Mutating a nanobody at its interface with RelE

The starting design is a nanobody of 124 residues that sits against the mRNA interferase RelE, pairing CDR2 and the adjoining framework with a target strand while CDR3 rests on the neighbouring helices. Every structure here is a prediction, and every effect on binding is computed from those structures rather than measured.

RelE sequence: MKYSIEFSRRAARQIDELEATLRIRVIKKIEALSDNPRPLGVQKLVGSENDYRIRIGDYRVVYEIRDSVLVVIVIKVTHRRQVYG

Starting nanobody sequence: DVQLVESGGGLVQPGGSLRLSCAASGFTFSNYLMGWFRQAPGKEREFIGAINPNGSITYYAVSEKGRFTISRDNSKNTLYLQMNSLRPEDTAVYYCAAARLGPGFFSPHGYDYWGQGTLVTVSS

Backbone model:
């Protein structure tokens, strides 16, 4: 069973801003969500209907699963400790 | 030498459908991520979606909401875009592009090769 993967404009921009080696790692992890949208170690976000977070190094990927239409929507990709400012 | 040639564009009424094709040559098609973009007059080139090298994973801009379907046939070195429920705001030049999956593939800067584009006009 395969989920299609969609990206918010925010998530797409954040991925494009990553260093190339890290971007490849992040994309590979996101691609794996197509086969298994709830991998080992995933965290369901409190207060959300179906939002999840996975960790890739120092980065976190937040996404929504829409099981009825087999879609994963990547919402944002952020560094856990690198806050501007 | 690399060549990407789009075809299938034309005039279509609102609510109609079109299937765009992108014929590739000059590189190993099955090793590349392929993407579709479009550019309306006076706007920046907009990401529609992409498909990974073996065709197992498709990526879409959220704004397309299931109206468009990307597929590829690696035996024919051809990329496809099926567009349904077309609207006047879909009027644009549609481009295919190829990337080695290095830099980001959501922006035009992430793509190594581009086609010349095919015009789609949606008008009553």
């Amino acid at each position: 069973m395969k989920y299609s993967i969609e990206f918010s404009r925010r998530a797409a921009r954040q991925i494009d801003e990553l260093e190339a080696t890290l971007r490849i790692r992040v994309i590979k992890k996101i691609e794996a969500l197509s086969d298994n949208p709830r991998p080992l170690g995933v965290q369901k976000l409190v207060g959300s209907e179906n939002d999840y977070r996975i960790r890739i190094g120092d980065y976190r990927v937040v996404y929504e699963i829409r099981d009825s239409v087999l879609v994963v929507i990547v919402i944002k990709v952020t560094h856990r400790r690198q806050v501007y400012g | 030498d690399v060549q990407l040639v789009e075809s299938g564009g034309g005039l279509v009424q609102p609510g109609g459908s079109l299937r765009l094709s992108c014929a590739a040559s000059g590189f190993t098609f099955s090793n590349y991520l392929m993407g579709w973009f479009r550019q309306a007059p006076g706007k920046e080139r907009e990401f529609i979606g992409a498909i990974n090298p073996n065709g197992s994973i498709t990526y879409y801009a959220v704004s397309e909401k299931g109206r468009f379907t990307i597929s590829r046939d690696n035996s024919k070195n051809t990329l496809y875009l099926q567009m349904n429920s077309l609207r006047p705001e879909d009027t644009a030049v549609y481009y295919c592009a190829a990337a080695r999956l290095g830099p980001g593939f959501f922006s035009p800067h992430g793509y190594d090769y581009w086609g010349q584009g095919t015009l789609v006009t949606v008008s009553s």

Residues are numbered sequentially along each chain, without an antibody scheme. Nanobody residues T58 and Y60 form backbone hydrogen bonds with the target strand, both with I5 and Y60 also with F7, while I57, Y59 and V62 add side-chain packing. From CDR3, F105 meets target I27 and F106 lies between the strand and a helix. Framework E46 forms a salt bridge with target R9. This design is the initial running best.

Round 1 changes Y to L at position 59 in CDR2, where the tyrosine lies against target I5, F7 and E31 and hydrogen-bonds to E31. Predicted binding is weaker, and the tyrosine stays. The variant cannot be placed reliably on RelE, perhaps because leucine lacks the reach and broad face with which tyrosine covers I5 and F7.

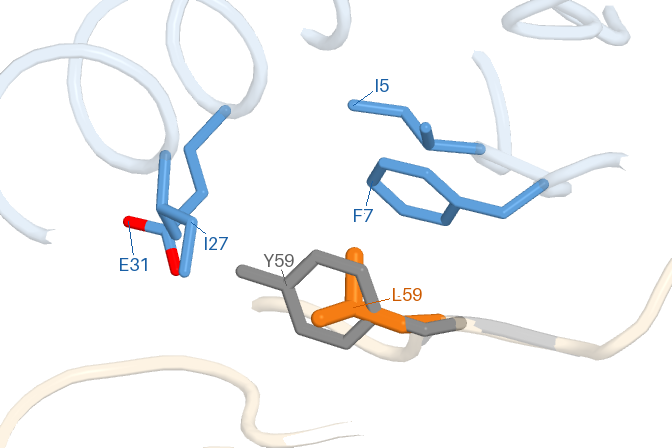
Y to L at position 59, with the old side chain gray, the new one orange and target I5, F7, I27 and E31 blue. Dashes in these pictures mark polar contacts in a single prediction; some don't hold up in repeat predictions, and the text doesn't count them.

Round 2 combines T to K at position 58 with Y to E at position 59. The threonine pairs through its backbone with target I5, beside the tyrosine's contacts with I5, F7 and E31. Computed binding goes down, and neither mutation is kept. No dependable arrangement emerges. A glutamate near hydrophobic residues and the acidic E31 is plausibly unfavorable, but the lysine may contribute too.

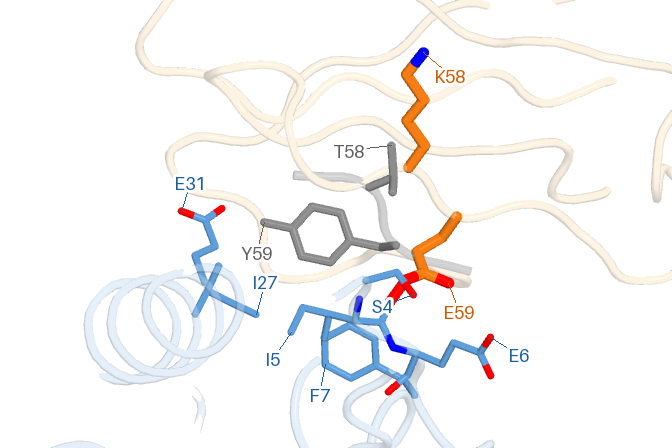
T to K at position 58 and Y to E at position 59, near target I5, F7 and E31.

In round 3, I to P at position 57 accompanies Y to H at position 59. Both original residues touch target I5 and E31, and the isoleucine also reaches S34. The pair weakens predicted binding and is dropped. The variant's position on RelE is uncertain. Proline could distort the backbone leading into the strand pairing, or the smaller, more polar histidine could cover the surface less well.

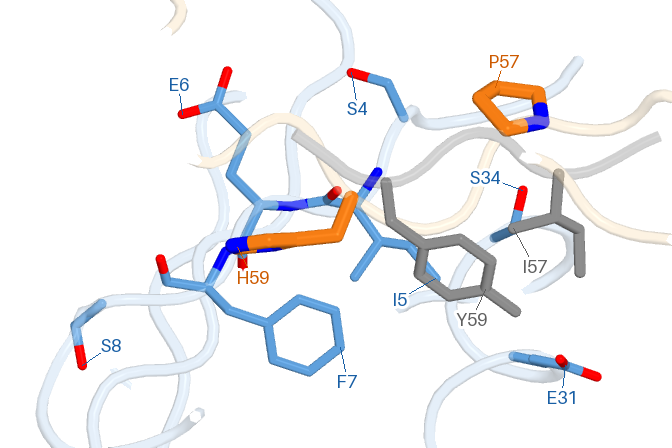
I to P at position 57 and Y to H at position 59, overlaid on the earlier design's pose beside target I5, F7, E31 and S34.

Round 4 changes G to Y at position 104 in CDR3, where glycine only grazes target D16 and R23. Computed binding is essentially unchanged, so glycine remains. The tyrosine rests against R23 and hydrogen-bonds to it, and the contacts do not explain why this brings no gain.

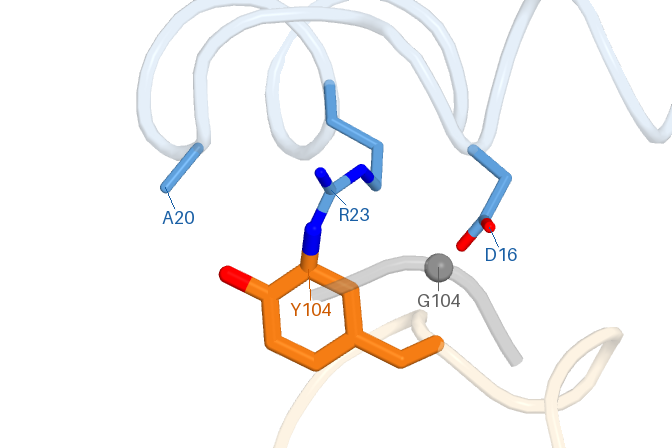
G to Y at position 104, with target D16, A20 and R23.

Round 5 makes two CDR3 mutations, G to L at position 102 and F to M at position 106. The glycine brushes target I24, while the phenylalanine sits among F7, A12, I15 and D16. Predicted binding is weaker, leaving the running best in place. The model is too uncertain to assign new contacts. Losing glycine may restrict the loop, or flexible methionine may settle poorly into the patch.

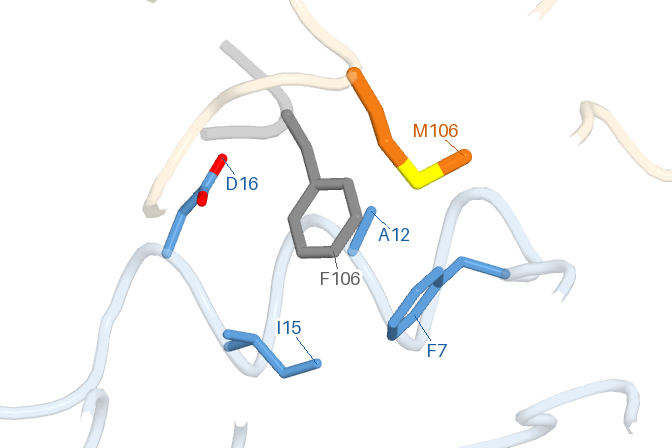
F to M at position 106, with target F7, A12, I15 and D16.

Round 6 introduces Y to T at position 59 and F to I at position 106, replacing two rings that both touch target F7. Computed binding falls, and both rings are retained. The complex has no trustworthy geometry. Both replacements branch close to the backbone and may fit their sites poorly, though their effects cannot be separated.

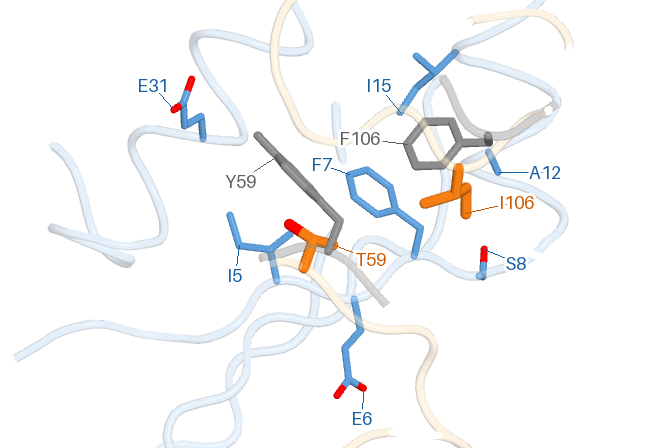
Y to T at position 59 and F to I at position 106, around target I5, F7, A12, I15 and E31.

Round 7 changes G to R at position 104, the glycine that lightly contacts target D16 and R23. Predicted binding is stronger, and this variant becomes the running best. The arginine lies against both residues. Its positive charge may suit the acidic D16 enough to offset the nearby positive charge of R23, an attraction that neutral tyrosine cannot offer.

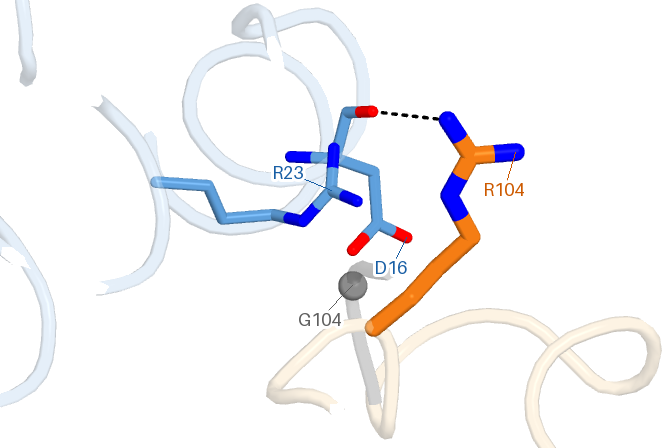
G to R at position 104, beside target D16 and R23.

Round 8 pairs I to K at position 57 with R to E at position 104. In the running best, the isoleucine touches target E31 and the arginine touches D16 and R23. Computed binding goes down sharply, and the pair is discarded. No reliable placement is found. Glutamate might be repelled by D16, and lysine might sacrifice the isoleucine's packing, but neither cause is isolated.

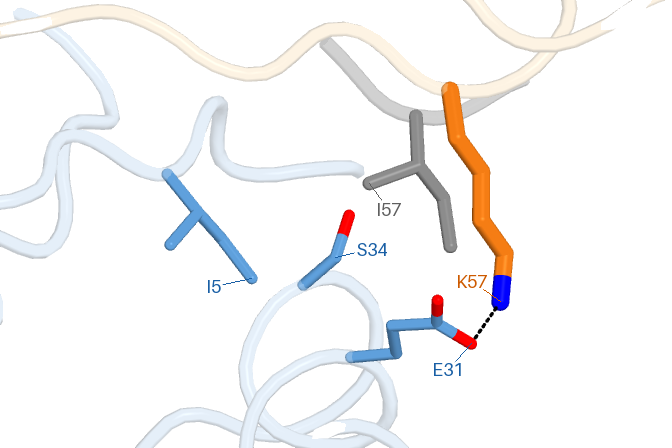
I to K at position 57, with target I5, E31 and S34.

Round 9 brings S to D at position 56 in CDR2 and L to D at position 101 in CDR3. The serine just reaches target K2, and the leucine has no consistent contact with RelE. Computed binding goes up, so both mutations enter the running best. D56 now lies against K2 in a salt bridge, D101 makes no lasting contact, and nanobody F105 gains contact with target F7. The charge pair is a likely contributor, although this round alone cannot divide the credit.

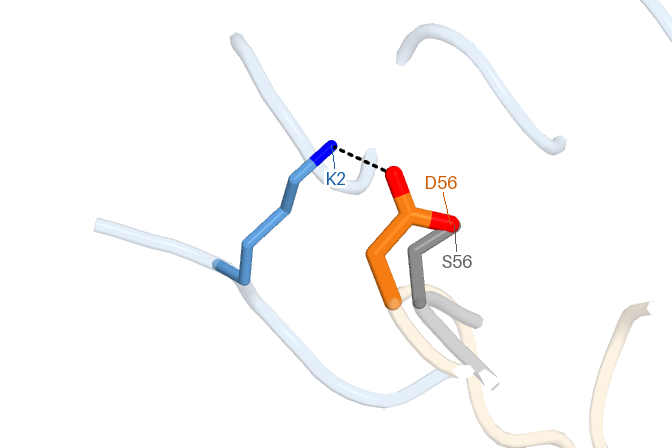
S to D at position 56, next to target K2.

Round 10 changes F to Y at position 105, whose ring rests on target F7 and I27. The result is weaker predicted binding, and phenylalanine stays. The variant's contacts cannot be established, but its added hydroxyl may be costly to accommodate against these hydrophobic side chains.

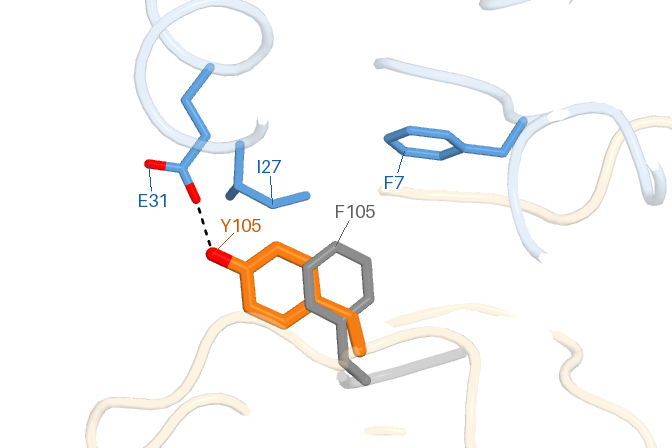
F to Y at position 105, with target F7, I27 and E31.

Round 11 changes F to L at position 106, in the patch formed by target F7, A12, I15 and D16. Predicted binding is much stronger, and leucine joins the running best. It keeps the hydrophobic contacts but leaves D16, which now forms a salt bridge with nanobody R104. Elsewhere, nanobody Y59 loses its packing and hydrogen bond with target E31, and Y60 its contact with target E6. Leucine probably fits the hydrophobic patch while giving the arginine room to reach its partner.

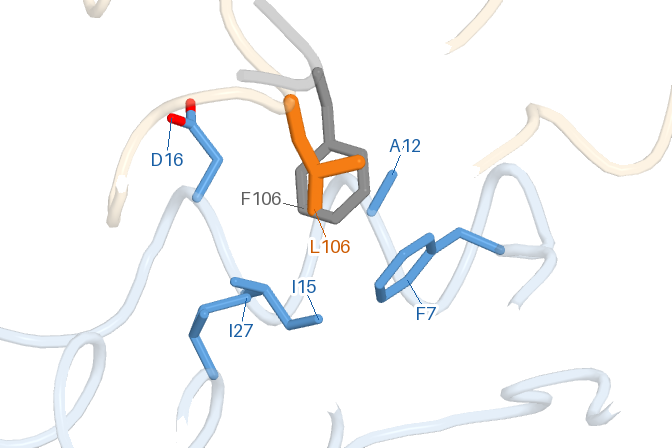
F to L at position 106, among target F7, A12, I15, D16 and I27.

In round 12 the mutation is Y to V at position 59, where the tyrosine now contacts target I5 and F7. Computed binding drops steeply, and valine is rejected. The model cannot settle on a placement. Since the running best already lacks the hydrogen bond to E31, the loss suggests that tyrosine matters mainly for its large ring.

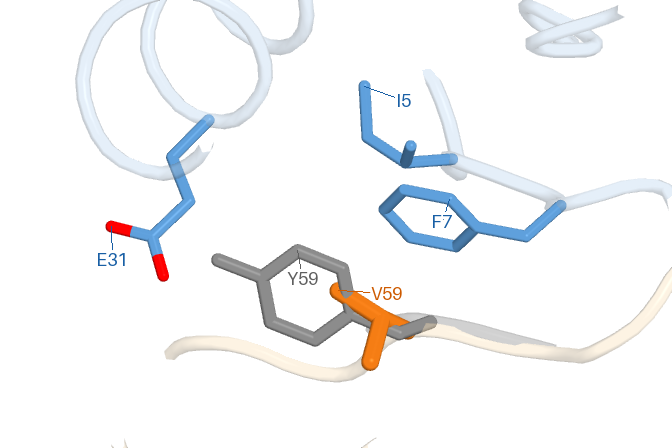
Y to V at position 59, with target I5, F7 and E31.

Round 13 reverts D to S at position 56, replacing the salt-bridge partner of target K2. Predicted binding weakens, so aspartate is retained. Serine makes only marginal contact with K2, while nanobody Y59 regains its interactions with target E31. Because D101 remains in the nanobody, this comparison isolates a benefit of D56, most likely from its charge.

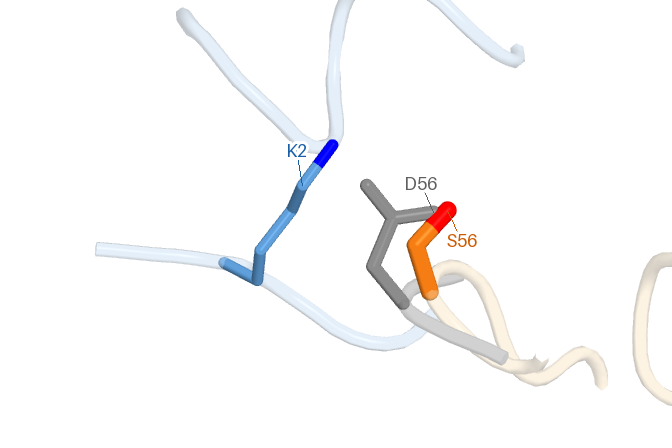
D to S at position 56, next to target K2.

Round 14 combines T to D at position 58 with L to W at position 106. The threonine pairs with the backbone of target I5, and the leucine touches F7, A12 and I15. Predicted binding is far weaker, and neither mutation survives. D58 preserves the pairing and adds a hydrogen bond to target S4. W106 hydrogen-bonds to the backbone of A12 and touches A12, I15, D16 and I27, but loses F7. Nanobody I57 and V62 lose target S34 and E6, respectively, while Y59 regains E31. The bulky tryptophan may shift the interface, though the aspartate could share responsibility.

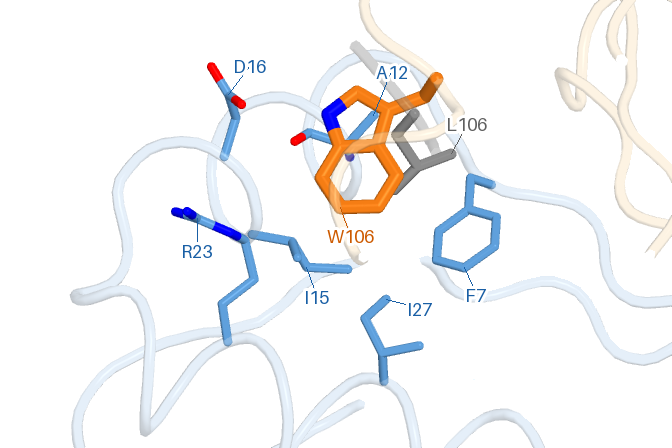
L to W at position 106, among target F7, A12, I15, D16, R23 and I27.

Round 15 makes R to F at position 104 and P to D at position 108. The arginine bridges to target D16 and lies against R23, whereas the CDR3 proline has no persistent target contact. Computed binding goes down substantially, and the running best stands. F104 still touches R23 but cannot form the salt bridge. Nanobody Y59 recovers target E31, and nanobody K65 approaches the similarly charged target R66. The missing bridge is a plausible cause, but replacing proline may also alter the loop.

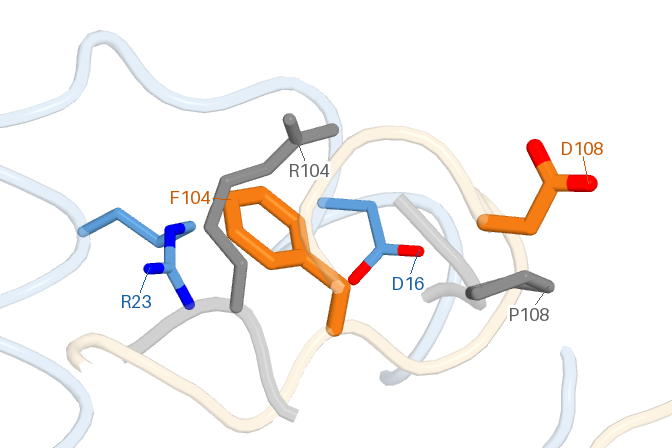
R to F at position 104 and P to D at position 108, with target D16 and R23.

Round 16 changes D to E at position 56, lengthening the acidic side chain paired with target K2. Predicted binding is about the same, and aspartate stays. Glutamate keeps both the packing and the salt bridge, suggesting that charge matters more here than exact length.

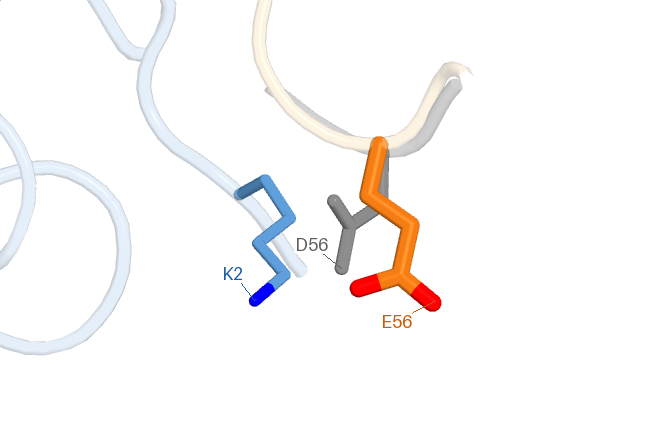
D to E at position 56, next to target K2.

The best design overall is the one from round 11, with a confidently modelled interface and much stronger predicted binding than the start. It carries S to D at position 56, L to D at position 101, G to R at position 104 and F to L at position 106.

Final nanobody sequence: DVQLVESGGGLVQPGGSLRLSCAASGFTFSNYLMGWFRQAPGKEREFIGAINPNGDITYYAVSEKGRFTISRDNSKNTLYLQMNSLRPEDTAVYYCAAARDGPRFLSPHGYDYWGQGTLVTVSS

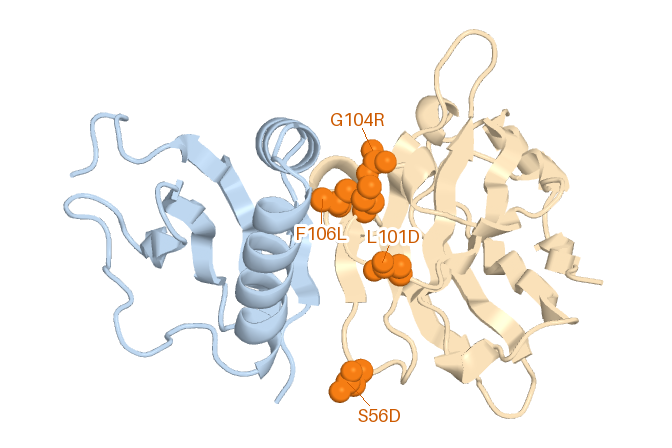
The whole final complex, with RelE pale blue, the nanobody pale orange and the side chains that differ from the start as orange spheres.

The predictions favor a binder that pairs its backbone with RelE's strand at I5 and F7, through positions 58, 60 and 62, and surrounds target F7 with hydrophobic side chains. The preferred set is tyrosine at 59, phenylalanine at 105 and leucine at 106. Around this core, they favor an acidic residue at 56 for target K2 and arginine at 104 for target D16. The contribution of nanobody D101 remains unresolved.

They disfavor smaller aliphatic residues at 59, an added hydroxyl at 105 and loss of the charge at 56. Tryptophan at 106, glutamate or phenylalanine at 104, and proline or lysine at 57 also merit caution, although each appears only alongside another mutation. Extra hydrogen bonds alone do not ensure stronger predicted binding, which seems to depend more on hydrophobic fit and well-placed charges.